# Shaping a nanobody against a DUF4268 protein

The target is a DUF4268 domain-containing protein from Bacteroidota.

Target sequence: MDQIENHLQRAWSDGVYNINIEDVKIAIEELKEMDDEHGAIWVSVIKNDENVIEVDKDLTLTIIFEEREPINAKLNSWQEVIDLYQLLLNQKFDDIINLLK

Starting nanobody, numbered sequentially: EVQLVESGGGLVKPGGSLRLSCAASGFSIIRYAMAWFRQAPGKEREFVSAILGTKLIYYADSVKGRFTISRDNAKNSLYLQMNSLRAEDTAVYYCAALLPSFLSLDEEDYDVWGQGTLVTVSS

In silico complex, binder last:
């Protein structure tokens, strides 16, 4: 059985496991075209438990990391979102937190 | 001990409203897919609604626009607000969780189940 390291969930379709940043970029382009009801994605990286960044069409993020309170943030661009997801996939959880302080 | 306990079922007239609650213990619901399923007498259990994280929410077509799933992280509780109830909504409603966490609409994937709460919609 393959180890599940991460997954991407779209609000409009089934989840996909063990993805890379190119998969996230594709999902973001799709997200931009969704209505508000389906306008979100969820990407998680599994260490001991799920470490999550959710984003909607308005560039509003929710960060749900192990042993931490959830953090809400609003970004200024999709490139900033992509940069955070790259950090997430590289398990740079503290770097993400520090950038959003 | 991982547990889910539903409450809030009862008798309501068509067009009425009910709010179901599901209290979770032994795990934090914010990280996991949480779902409502229902089983009408003589029928197979069917998907009603699911939530993953804070932004990803699914509804069965039959309840869309009438039911709202939500949660309260401080109380570690999942809710189902049911408006504009119809006779066909009569069922036992079940809360379920998928551990480890990822979203599924298929009941076979859910690991933890409550005992159910009966909703009867009748004149």
């Amino acid at each position: 059985m393959d180890q599940i390291e991460n997954h991407l969930q779209r609000a409009w379709s089934d989840g996909v496991y063990n993805i890379n940043i190119e998969d996230v970029k594709i999902a973001i382009e799709e997200l931009k075209e969704m209505d508000d009801e389906h306008g979100a994605i969820w990407v998680s990286v599994i260490k001991n438990d799920e470490n999550v960044i959710e984003v909607d069409k308005d560039l509003t993020l929710t960060i749900i990391f192990e042993e931490r309170e959830p953090i809400n943030a609003k970004l200024n661009s999709w490139q900033e979102v992509i940069d955070l997801y790259q950090l997430l996939l590289n398990q740079k959880f503290d770097d993400i937190i520090n950038l959003l302080k | 001990e991982v547990q889910l306990v539903e409450s809030g079922g009862g008798l309501v007239k068509p067009g009425g409203s009910l709010r179901l609650s599901c209290a979770a213990s032994g795990f934090s619901i914010i990280r996991y897919a949480m779902a409502w399923f229902r089983q009408a007498p003589g029928k197979e259990r069917e998907f009603v609604s699911a939530i993953l994280g804070t932004k990803l929410i699914y509804y069965a077509d039959s309840v869309k626009g009438r039911f709202t799933i939500s949660r309260d992280n401080a109380k570690n509780s999942l809710y189902l607000q049911m408006n504009s109830l119809r006779a066909e909504d009569t069922a036992v409603y079940y809360c379920a969780a998928l551990l480890p966490s990822f979203l599924s609409l298929d009941e076979e994937d859910y690991d933890v189940w409550g005992q159910g709460t009966l909703v009867t919609v009748s004149s």

Every structure and binding change described here is a computational prediction, and none is confirmed by measurement.

## The CDR loops and the target's strands

In the starting binder, T54 hydrogen-bonds to the target's E54 and T62, while I29 and L99 make no lasting contact. Do I29L, T54H and L99R together give a stronger binder, a weaker one or no change?

The prediction is a stronger binder, so this variant becomes the template, the design on which further replacements are made. H54 keeps the hydrogen bonds and also rests against target T62. R99 forms a salt bridge with target D49, which loses its hydrogen bond to binder Y32. Either new contact could help, but the replacements arrive together and none can take the credit alone.

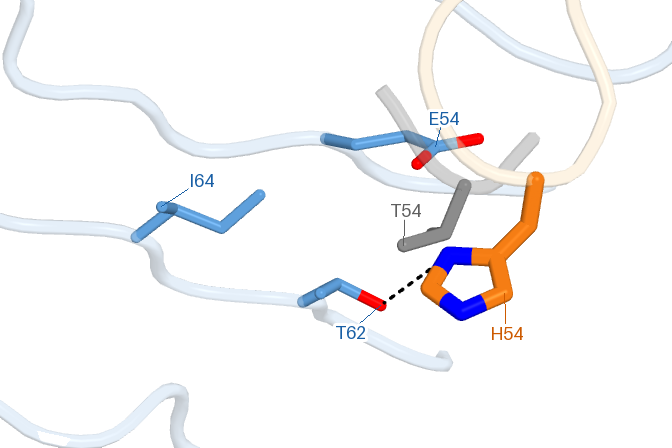
T54H beside target E54, T62 and I64, with the old side chain in gray, the new one in orange and the target's residues in blue. Each close-up shows one of several predicted models, with close polar atoms joined by dashes; the text counts only contacts that most of the models share.

Binder R31, in CDR1, lies against target I64 and hydrogen-bonds to the backbone of target F65 and R68. What is the verdict on R31Y?

It is predicted to be detrimental, and the template stays. Tyrosine keeps the I64 and R68 contacts but loses the bond to F65, and binder R99 trades target D49 for E66. Arginine's flexible, branched tip probably reaches backbone oxygens better than a rigid ring does.

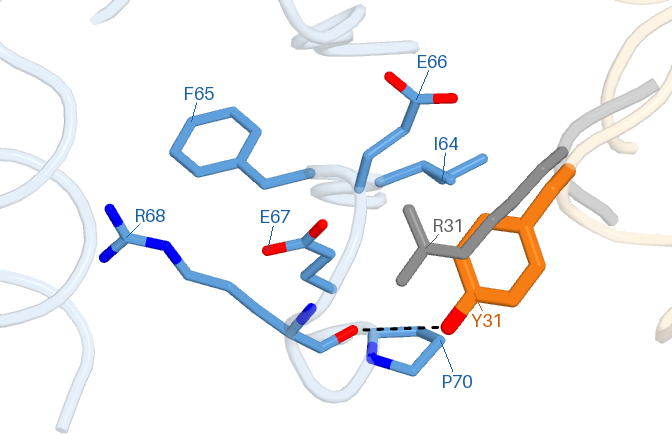
R31Y with target I64, F65, R68 and their neighbors.

In CDR2, binder L56 nestles among the target's Q9, R10, A11, I41, W42 and E54. Is L56Y likely to hurt the interaction?

Yes, it is predicted to hurt badly, and the variant is dropped. It has no reliable placement on the target, so its contacts are unknown. A site that surrounds leucine so closely may lack room for an aromatic ring.

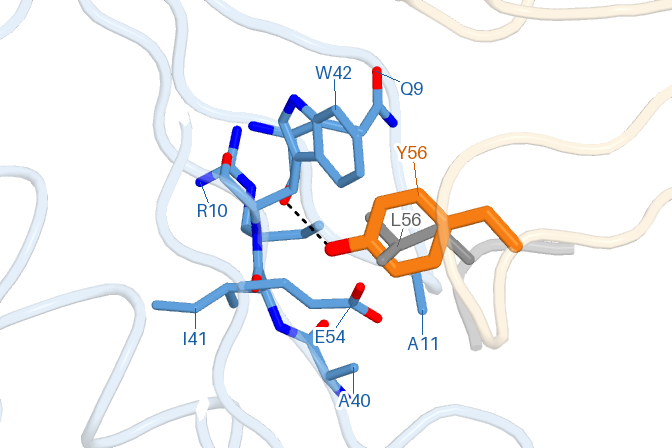
L56Y among target Q9, R10, A11, W42 and E54.

Binder L52 leans on the target's Q9 and W42. How would L52F change the interaction?

It would weaken it greatly, according to the prediction, so leucine stays. No trustworthy complex emerges. Phenylalanine is hydrophobic too, which suggests that the trouble lies in its size or flat shape.

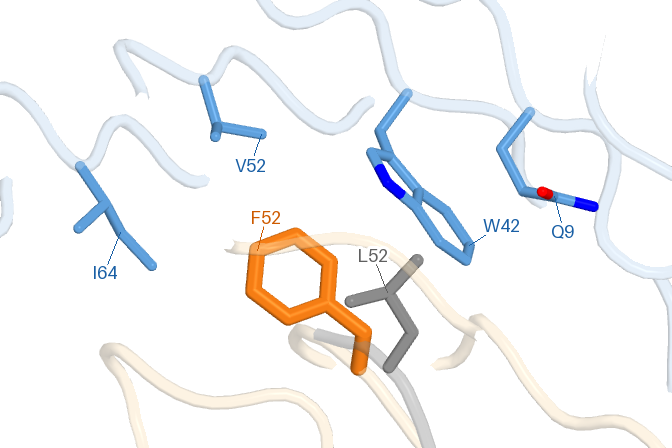
L52F near target Q9, W42, V52 and I64.

How does L52Y, which puts tyrosine in place of that same leucine against target Q9 and W42, compare with the template in affinity?

Its predicted affinity falls far short, and it is set aside. The binder's position is again too uncertain to interpret. Adding a hydroxyl apparently does nothing to make a ring fit here.

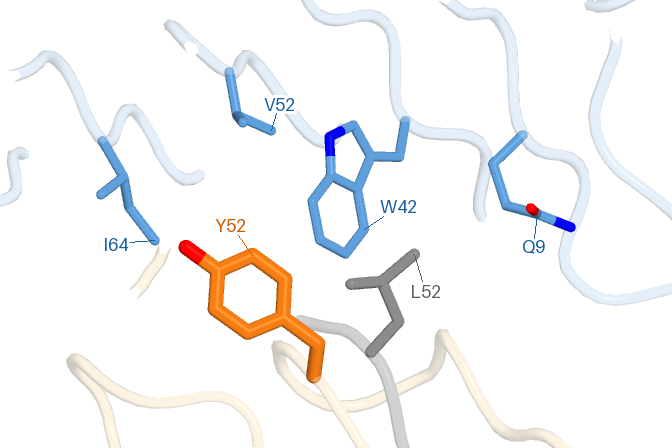
L52Y near target Q9, W42, V52 and I64.

What is the expected effect of R31H, which replaces the binder arginine that touches target I64 and bonds to the backbone of F65 and R68?

It is expected to diminish binding, so the template keeps arginine. Histidine only grazes the target's E50, I64, F65, E66 and R68, and binder H54 loses its hydrogen bond to target T62. The shorter side chain probably cannot span the gap to the backbone, and a new salt bridge from binder R99 to target E66 seems not to compensate.

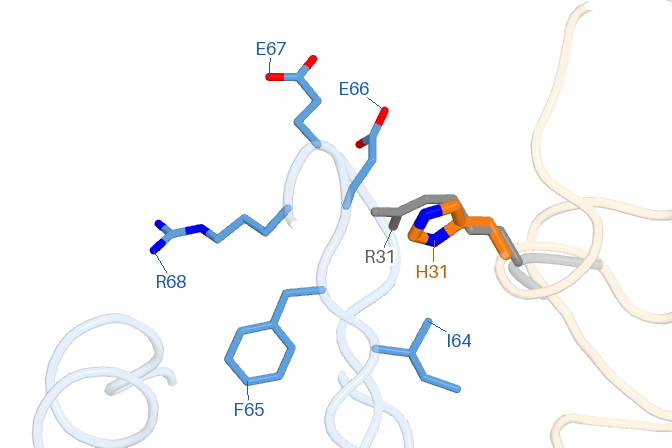
R31H alongside the target stretch from I64 to R68.

Binder K55 touches target A40, forms a salt bridge with D56 and bonds through its backbone to E54. Binder R99 pairs with target D49, and binder L103 rests on target Q9. Do K55N, R99Y and L103N make the binder stronger, weaker or no different?

Weaker, by prediction, and none is carried forward. N55 keeps only the backbone bond. Y99 hydrogen-bonds to target D49 and the E50 backbone while lying against E50, and the backbone of N103 bonds to target Q9. Trading salt bridges for neutral hydrogen bonds plausibly suits this acidic surface poorly, though the separate effects cannot be untangled.

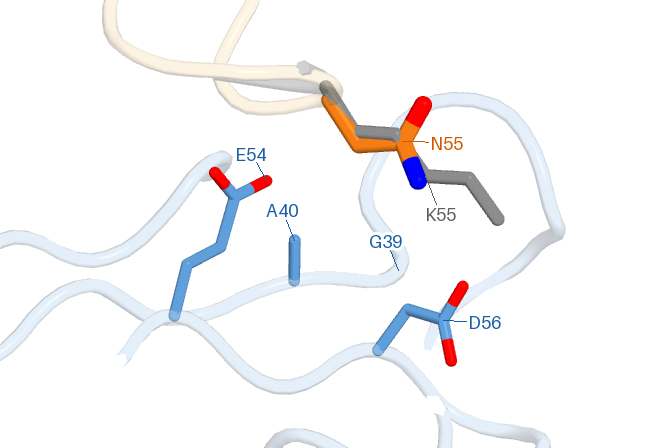
K55N with target G39, A40, E54 and D56.

Binder I30 sits against target I64 and P70, binder L56 fills the site around target A11 and W42, and binder R99 pairs with target D49. What is the verdict on I30L, L56W and R99H together?

They are computed to be highly detrimental and are discarded. No dependable structure is available to explain why. Tryptophan at 56 is a reasonable suspect, given how tyrosine fares there, but the other replacements may contribute.

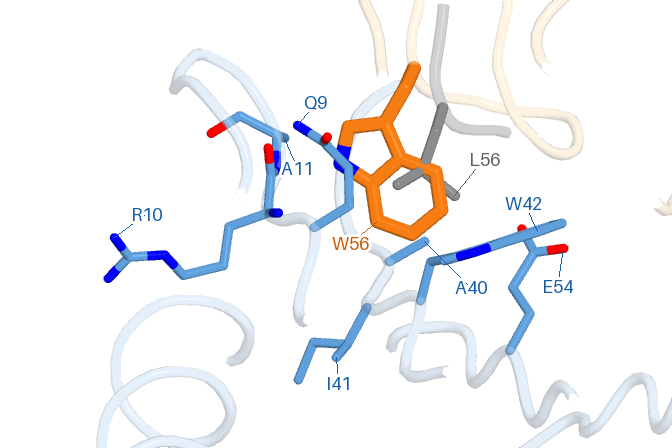
L56W among target Q9, R10, A11, W42 and E54.

## CDR3 and the region around target W42 and E50

Binder S101 hydrogen-bonds to target E50 through both its backbone and its side chain. Is S101H likely to harm binding?

Yes, the predicted harm is large, and serine stays. The variant cannot be placed on the target with any confidence. Serine's small hydroxyl may allow a close approach to E50 that a stiff ring obstructs.

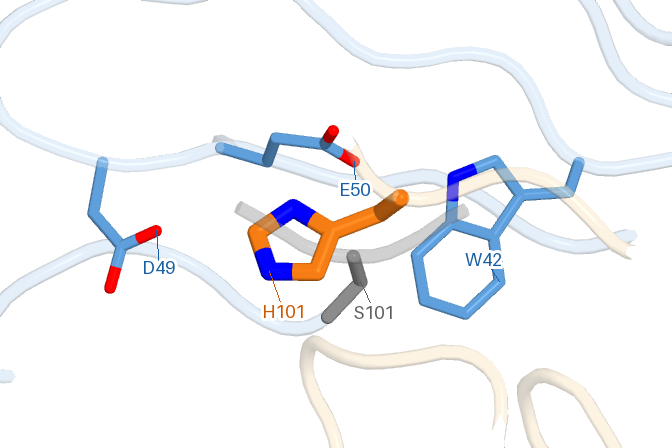
S101H near target W42, D49 and E50.

How would S101R, which exchanges that serine and its hydroxyl bond to target E50 for a positive charge, alter the interaction?

It is predicted to weaken it, so the template is unchanged. R101 keeps the backbone bond, adds a salt bridge to E50 and lies against target W42, E50 and V52. Elsewhere, however, binder R31 comes off target I64 and binder H54 comes off target T62. Making room for arginine may shift the binder, so that local gains cost contacts farther away.

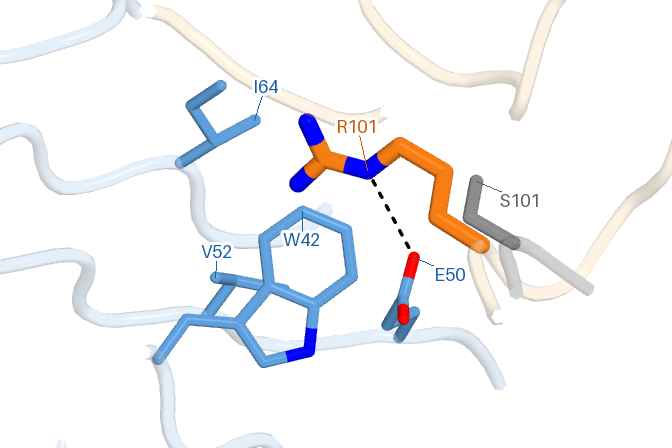
S101R with target W42, E50, V52 and I64.

Binder L103 rests on target Q9. How does the L103Y variant measure up to the template?

It falls short in predicted affinity and is not kept. Tyrosine still touches Q9 and adds a hydrogen bond to target D14, so the contacts do not explain the decline.

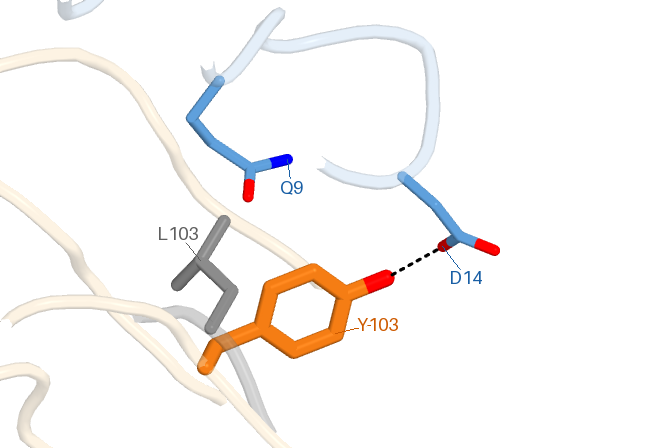
L103Y beside target Q9 and D14.

Binder R31 holds target I64, F65 and R68, binder L52 leans on target Q9 and W42, and binder G53 just brushes target W42 and E54. What effect is expected from R31N, L52Y and G53L together?

They are expected to diminish binding sharply, and the template stands. No credible bound arrangement emerges. L52Y alone already causes a large decline, so this variant says little about the other two replacements.

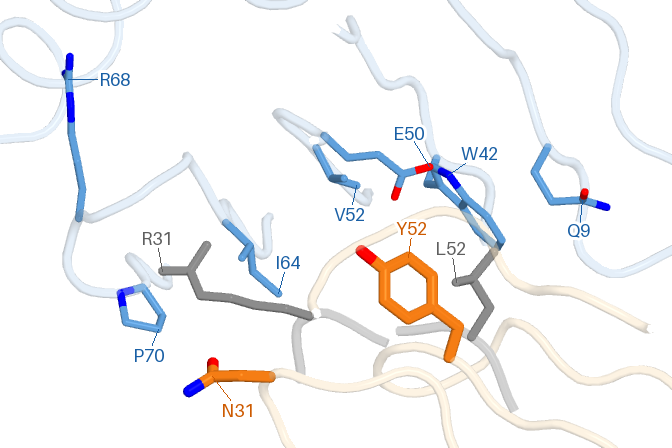
R31N and L52Y with target Q9, W42, E50, I64 and R68.

Binder R99 forms a salt bridge with target D49. Does R99N count as a stronger binder, a weaker one or neither?

It is modelled as a weaker one, and arginine remains. Asparagine hardly reaches target D49 and E50, and binder P100 loses its contact with E50. Because only position 99 changes, this suggests that arginine's length and charge are useful beside these acidic residues.

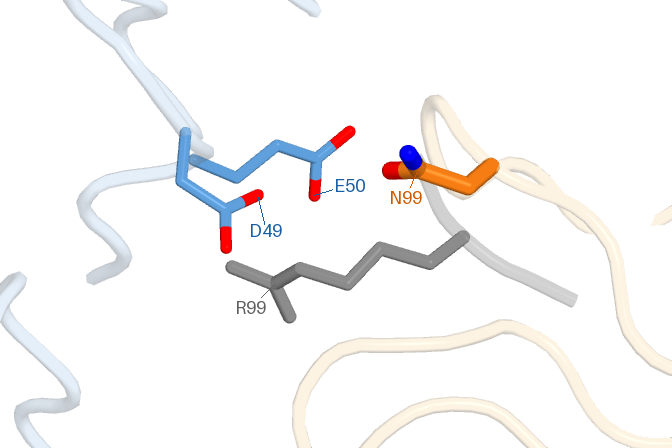
R99N next to target D49 and E50.

## The CDR2 contact patch and the outer part of CDR3

What is the verdict on L56M, which replaces the binder leucine lodged among target Q9, R10, A11, I41, W42 and E54?

It is predicted to be beneficial, and the variant becomes the template. Methionine keeps most of those neighbors, touching target A40 instead of I41. Binder Y58 gains a hydrogen bond to target D14, while binder H54 loses its bond to target T62. An unbranched, flexible chain probably adapts to this site in a way that aromatic rings cannot.

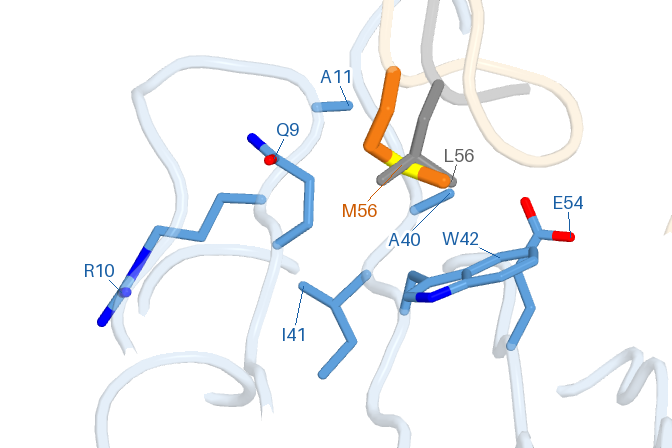
L56M among target Q9, A11, A40, I41, W42 and E54.

Binder E107 has no persistent contact with the target. Is E107P likely to hurt the interaction?

Yes, the prediction is that it does, so glutamate stays. Proline makes no lasting contact either, yet CDR2 rearranges. Binder H54 and M56 stop resting on target E54, and binder K55 loses its bond to the target's D36 backbone, although H54 and K55 gain other contacts. Proline may act indirectly by constraining CDR3, but the contacts give no clear cause.

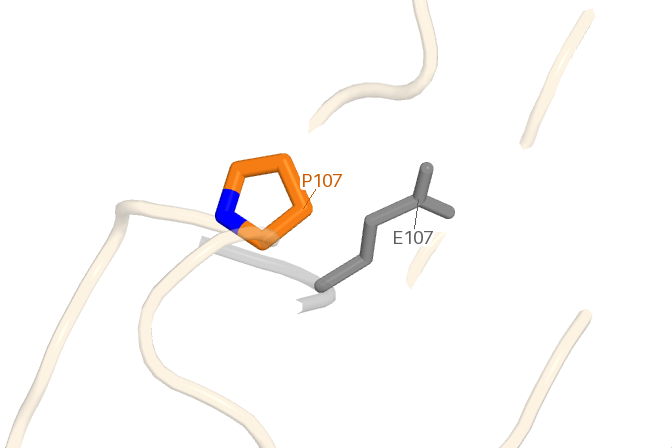
E107P, with no target residue close enough to be drawn.

Binder L52 still leans on target Q9 and W42. With M56 now in place, how does L52Y compare with the template?

It falls far below the template in predicted affinity and is dropped. Once more there is no reliable complex to inspect. Methionine at 56 apparently opens no room for a ring at 52.

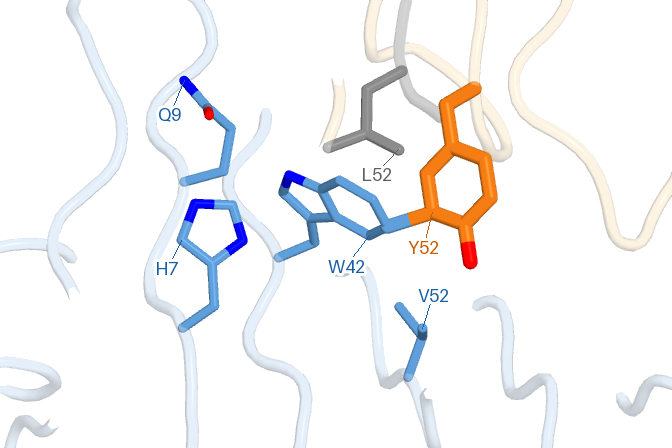
L52Y near target H7, Q9, W42 and V52.

Binder L105 makes no sustained contact with the target. How would L105R change the interaction?

It is predicted to strengthen it, and the replacement joins the template. Arginine has no steady partner on the target either, but binder I30 gains contact with target P70, and the backbone of binder S101 bonds to target H7. A shift in the loop or general attraction to the acidic target could be responsible, though neither is established.

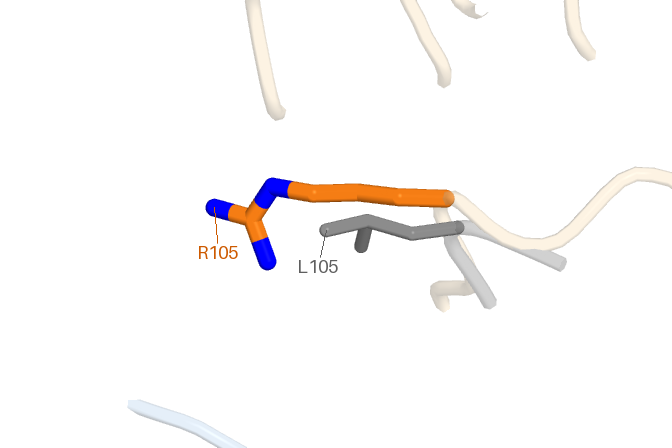
L105R, with no target residue close enough to be drawn.

## The whole interface

The best design carries I29L, T54H, L56M, L99R and L105R. It is predicted to bind far better than the starting nanobody, with moderate confidence in the modelled interface.

Its sequence: EVQLVESGGGLVKPGGSLRLSCAASGFSLIRYAMAWFRQAPGKEREFVSAILGHKMIYYADSVKGRFTISRDNAKNSLYLQMNSLRAEDTAVYYCAALRPSFLSRDEEDYDVWGQGTLVTVSS

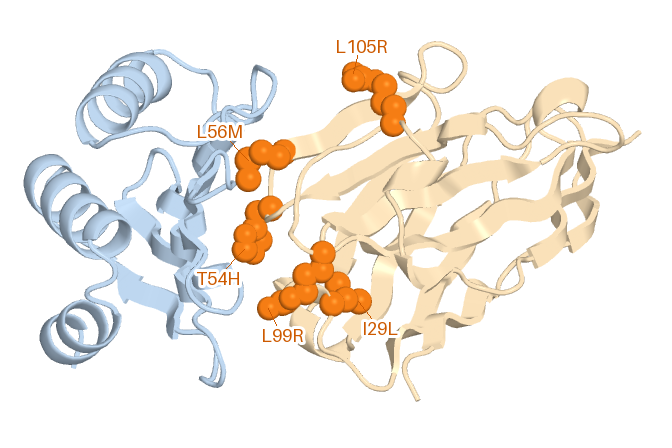
The final complex, with the target in pale blue, the binder in pale orange and the side chains that differ from the start as orange spheres.

What does this target want from a binder?

The predictions favor nonaromatic, hydrophobic side chains against the target's Q9 and W42: leucine at binder position 52 and methionine at 56. Beside them, binder H54 meets target E54 and T62, although its benefit is never isolated. Binder I30 and L103 cover target I64 and Q9 respectively, and binder Y58 bonds to target D14.

Around this patch, they favor long, positively charged side chains. Binder R31 reaches the backbone of target F65 and R68, and binder R99 pairs with target D49. Binder K55 pairs with target D56, though it is only replaced in combination. Arginine is also preferred at binder position 105, without a steady contact, while position 101 does best with a small serine bonded to target E50.

The predictions argue most strongly against rings at binder positions 52, 56 and 101. They also disfavor tyrosine or histidine at 31, asparagine at 99, arginine at 101, tyrosine at 103 and proline at 107. An added hydrogen bond or salt bridge does not by itself raise predicted affinity, so each replacement is best judged by its effect on the whole interface.